Fitting a minibinder to a YukD family protein

An exposed strand, a neighboring helix and the hydrophobic groove between them make up most of the surface this 67-residue minibinder covers on its target, a type VII secretion protein of the YukD family. All effects described here are computed from the interfaces of predicted structures, with nothing measured.

Target sequence: MNKRTSIGIGLHVSNQIIDLQIPNQVSVARLKELLLESFELLSIRLPASFELIVLNKPIHLADNQLIADYPLGNGDQLVVKEIVKETHG

Starting binder, the first baseline: PLPPGWRPVILIFRKRDPRRPGHFLVVPVEFVLDAEGRRVDYRELAERSVSAAELAAIIDEVDRLAQ

What does p.Phe13Trp do in the binder's first strand? Predicted affinity falls. Phenylalanine spans the groove, touching target Ile18, Leu20, Ser38, Phe39, Leu42 and Ile44. Tryptophan keeps only Ile18, Leu20 and Leu42, suggesting that its double ring is too bulky to settle in.

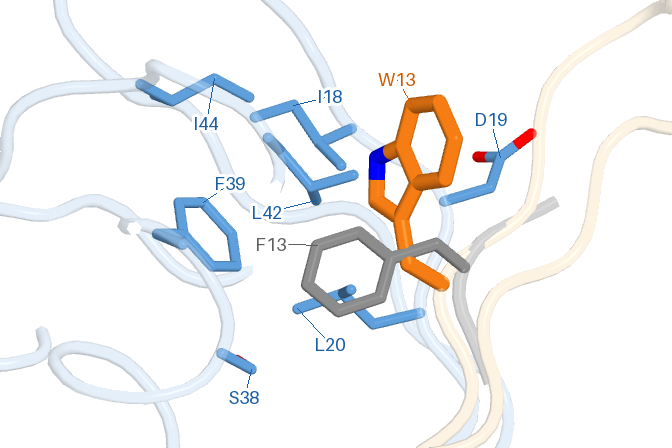
The p.Phe13Trp change, old side chain gray and new orange, with target residues including Leu20 and Phe39 in blue. Dashes in these pictures mark polar contacts in a single prediction; only those that persist from model to model count as bonds in the text.

How does p.Phe13Tyr compare? It scores below the baseline. The ring loses target Ser38 and Phe39, perhaps because its added hydroxyl is hard to accommodate in a largely nonpolar pocket.

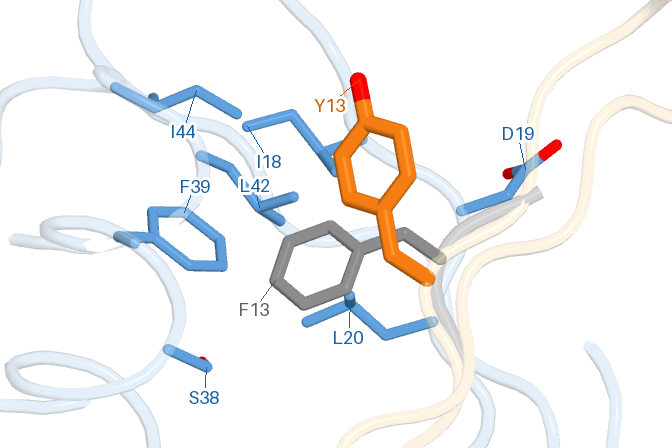
The p.Phe13Tyr change near target Ser38, Phe39 and Leu42.

What about p.Arg14Phe with p.Gln67Phe? This candidate is predicted to bind worse. Binder position 14 keeps its backbone pairing with target Asp19, but trades a salt bridge to Asp19 and a hydrogen bond to Gln21 for contact with Leu20. At the binder's tail, Phe67 lies against target Lys3 and Thr5, giving up a hydrogen bond to the Lys3 backbone. Either change could be responsible.

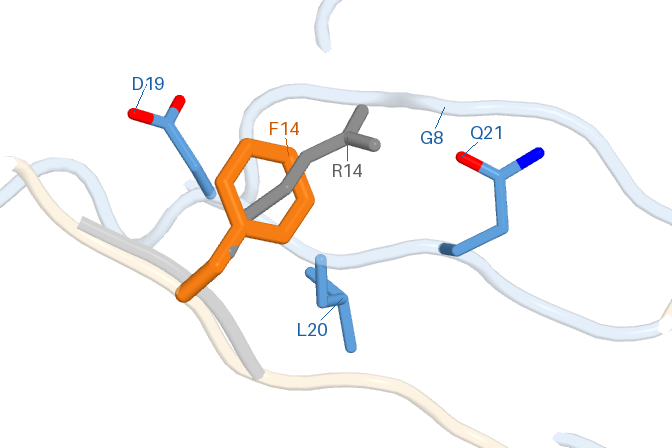
The p.Arg14Phe change beside target Asp19, Leu20 and Gln21.

Do p.Arg38Glu and p.Arg64Thr make a difference? The ranking hardly moves, so the baseline stays. In a binder loop, Glu38 forms a salt bridge with target Arg30 but approaches the negative Glu33, and the effects may cancel. Binder position 64 has no lasting target contact either way.

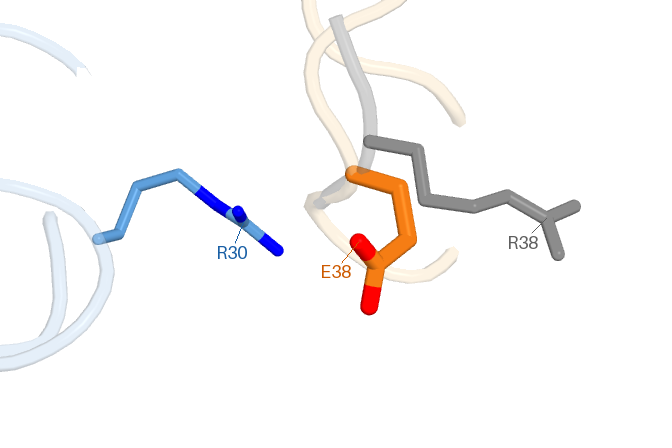
The p.Arg38Glu change beside target Arg30.

And p.Arg64Gln alone? Predicted affinity is essentially unchanged. Neither side chain engages the target from this spot on the binder's helix, and arginine stays.

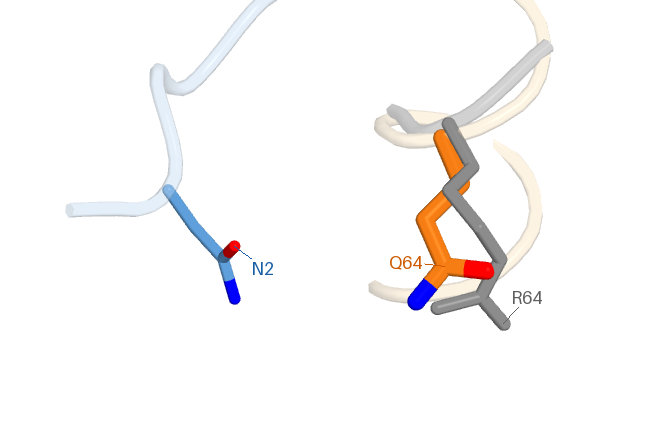
The p.Arg64Gln change with target Asn2.

What follows from p.Arg14Tyr? It scores about level with the baseline and is not kept. Like phenylalanine, tyrosine preserves the backbone pairing with target Asp19 and touches Leu20 while losing arginine's polar contacts. The new packing may offset that loss.

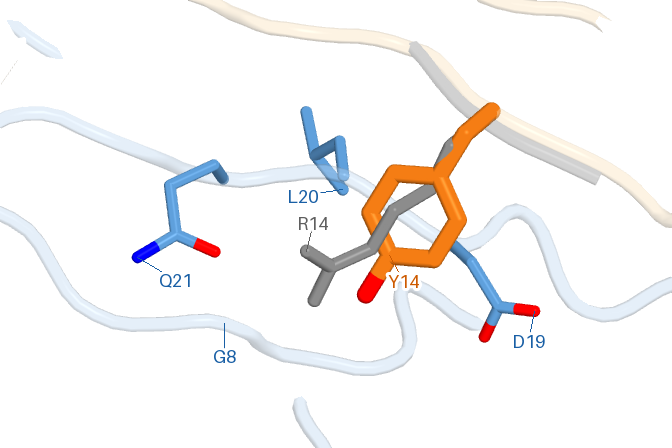
The p.Arg14Tyr change beside target Asp19, Leu20 and Gln21.

How does the second strand respond to p.Leu33Val? The modelled interaction gets weaker. Leucine rests against target Arg30, which the shorter valine apparently cannot reach.

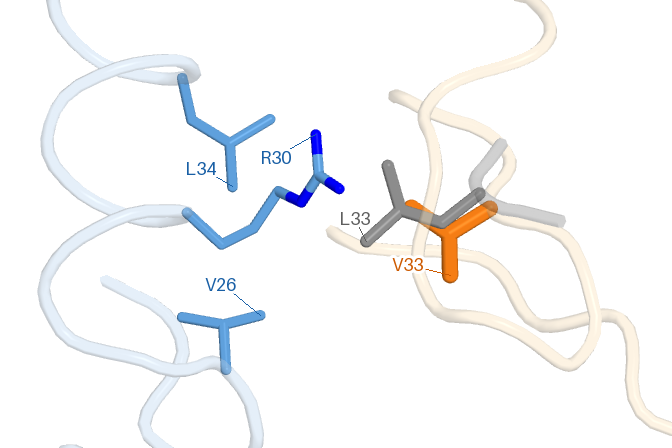
The p.Leu33Val change near target Val26, Arg30 and Leu34.

What happens with p.Asp60Pro and p.Gln67Ile? The candidate ranks far lower. Binder Asp60 has no steady target contact and Gln67 hydrogen-bonds to the target Lys3 backbone, but the variant cannot be placed reliably, so its contacts are unknown. Proline may disrupt the binder's helix, although this pair does not isolate its effect.

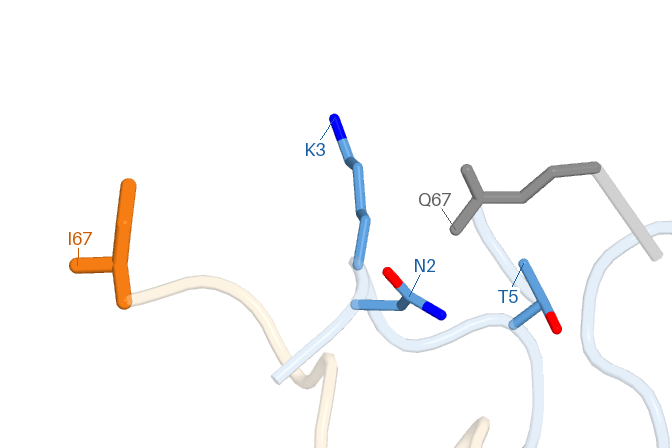
The p.Gln67Ile change, overlaid on the baseline's pose, near target Asn2, Lys3 and Thr5.

Where does p.Phe13Leu with p.Asp60Gly land? Far below the baseline. Leucine loses target Ser38, Phe39 and Ile44, probably underfilling the groove. Gly60 makes no steady contact, but its flexibility could add to the cost by loosening the binder's helix.

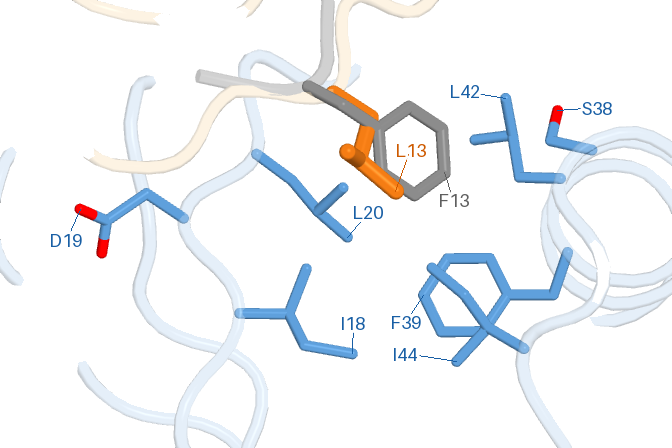
The p.Phe13Leu change among target Leu20, Phe39 and Ile44.

What if p.Phe13Leu comes with p.Arg39Glu instead? Predicted affinity falls. Leucine misses the same groove residues, while binder loop position 39 exchanges a salt bridge with target Glu37 for a like charge beside it. Both plausibly hurt.

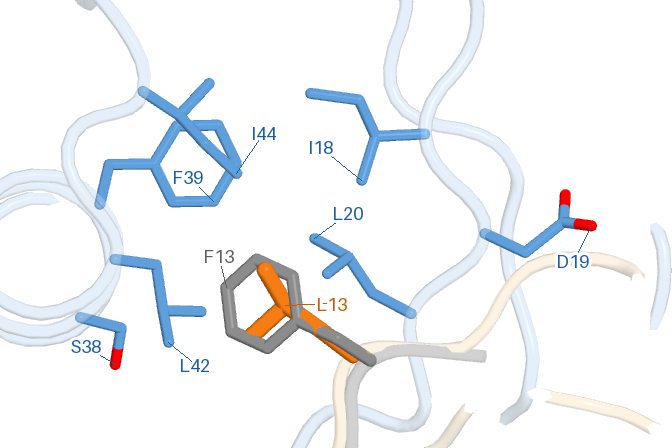
The p.Phe13Leu change among target Ile18, Leu20 and Leu42.

Does p.Glu44Asp matter in the third strand? The modelled interaction holds about steady, and the start remains the baseline. The shorter side chain leaves target Leu42 and only grazes Leu41, suggesting that the original contact contributes little.

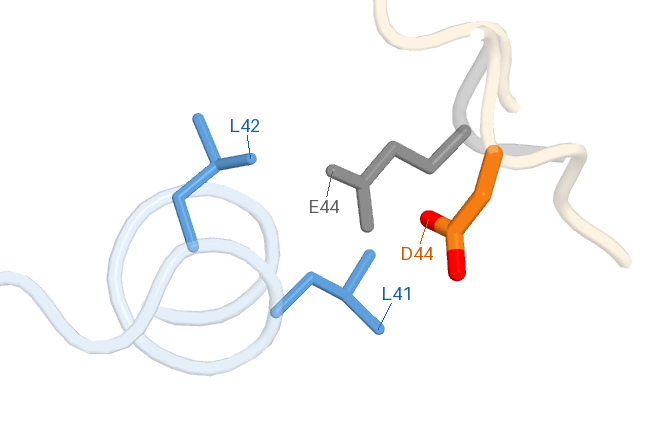
The p.Glu44Asp change near target Leu41 and Leu42.

How do the first-strand neighbors p.Leu11Val and p.Ile12Leu fare? The pair is predicted to bind better and becomes the baseline. Binder Leu11 sits against target Pro23 and Leu34, whereas valine only brushes these and nearby residues. Binder Leu12 retains isoleucine's backbone hydrogen bond and packing with target Gln21. The contacts do not explain the gain.

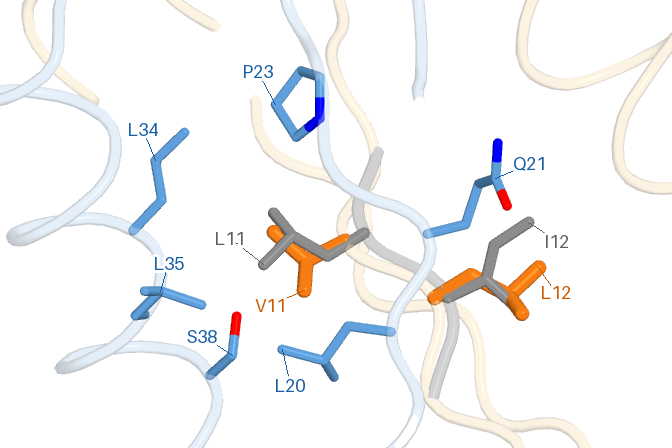
The p.Leu11Val and p.Ile12Leu changes near target Gln21, Pro23 and Leu34.

What comes of p.Arg39Met with p.Tyr42Arg? Predicted affinity rises, and both are carried forward. Binder Met39 gives up the salt bridge to target Glu37 and lies along Glu33, Leu34 and Glu37. On the binder's third strand, Arg42 keeps tyrosine's contact with target Leu41 and adds salt bridges to Glu37 and Glu40. A positive charge may meet this acidic helix better from there, though neither change is tested alone.

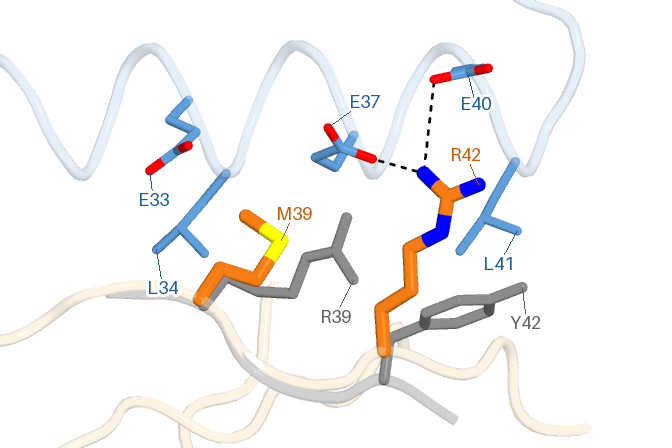
The p.Arg39Met and p.Tyr42Arg changes facing target Glu33, Glu37, Glu40 and Leu41.

What do p.Phe31Tyr and p.Arg43Tyr do together? They rank about even with the baseline and are left behind. In the binder's second strand, Tyr31 still touches target Leu34 and Glu37 and adds hydrogen bonds to Ser38 and the Leu34 backbone. Binder position 43 loses a faint touch on target Leu41, and binder Arg42 loses its bridge to target Glu40, possibly offsetting the new bonds.

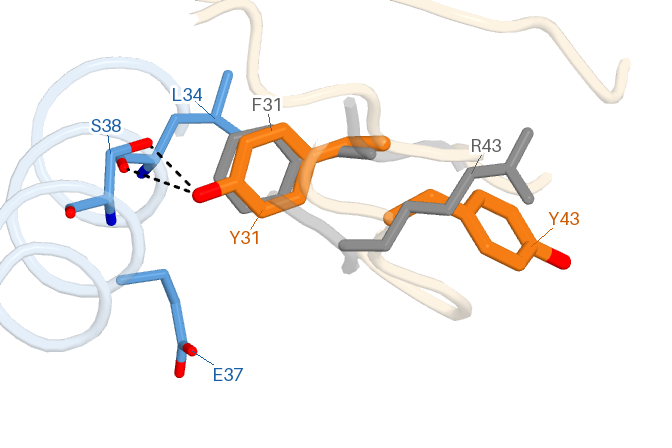
The p.Phe31Tyr and p.Arg43Tyr changes with target Leu34, Glu37 and Ser38.

How does the loop take p.Met39Ile? The modelled interaction gets stronger, making this the baseline. Isoleucine keeps target Glu33 and Leu34 but drops Glu37, and binder Leu33 loses contact with target Arg30. A less flexible side chain may be easier to hold in place, but the contacts alone do not account for the result.

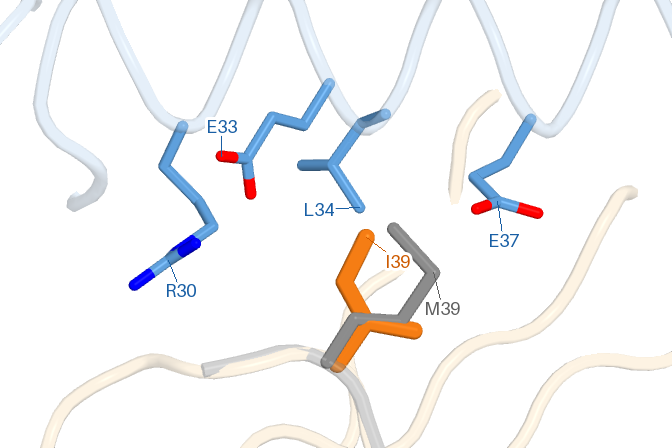
The p.Met39Ile change near target Arg30, Glu33, Leu34 and Glu37.

What is the effect of p.Val11Ala with p.Glu36Ser? Predicted affinity falls sharply. Alanine loses valine's light touches on target Leu20 and Leu34, and binder Phe13 loses target Ile44. In the binder's loop, Ser36 lacks glutamate's glancing contact with target Arg30. A cavity at position 11 or a lost charge attraction could contribute, but these small contact shifts leave the cause uncertain.

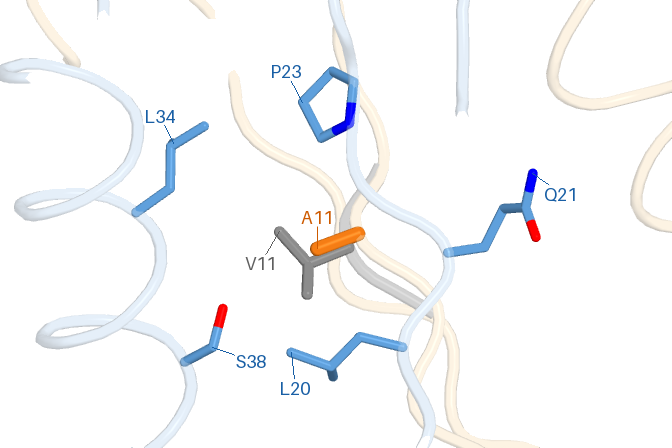
The p.Val11Ala change near target Leu20, Pro23 and Leu34.

The best design overall carries p.Leu11Val, p.Ile12Leu, p.Arg39Ile and p.Tyr42Arg relative to the start. It ranks far higher than the starting binder, and its interface is predicted with confidence.

Final sequence: PLPPGWRPVIVLFRKRDPRRPGHFLVVPVEFVLDAEGRIVDRRELAERSVSAAELAAIIDEVDRLAQ

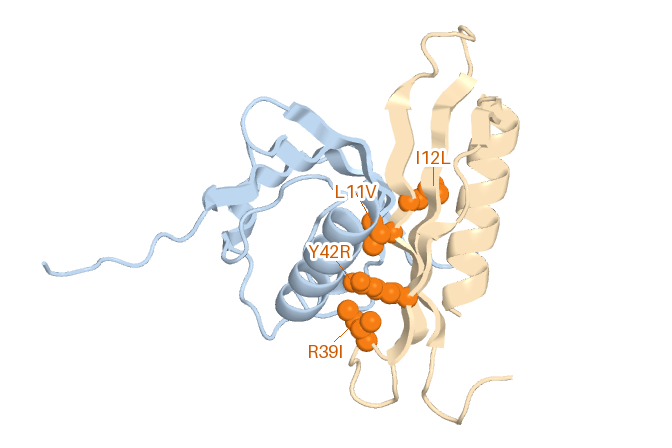
The final complex, with the target pale blue, the binder pale orange and side chains that differ from the start as orange spheres.

The predictions favor a binder that pairs with the target's strand and fills the adjacent groove. Binder Leu12 and Arg14 supply backbone hydrogen bonds to target Gln21 and Asp19, with tyrosine also tolerated at 14. Phenylalanine suits position 13 best among the residues tried, and valine at 11 is favored together with leucine at 12. Binder Phe31 covers the target's helix, while binder Asp63, never varied here, makes polar contacts with target Arg4, Thr5 and Ser6.

Along the target's acidic helix, the predictions favor a branched hydrophobic residue at binder position 39 and arginine at 42, within reach of target Glu37 and Glu40. They disfavor larger rings at binder position 13 and valine at 33. On the less direct evidence of paired changes, they also argue against leucine at 13, alanine at 11, a negative charge at 39, and proline or glycine at 60 in the binder's helix.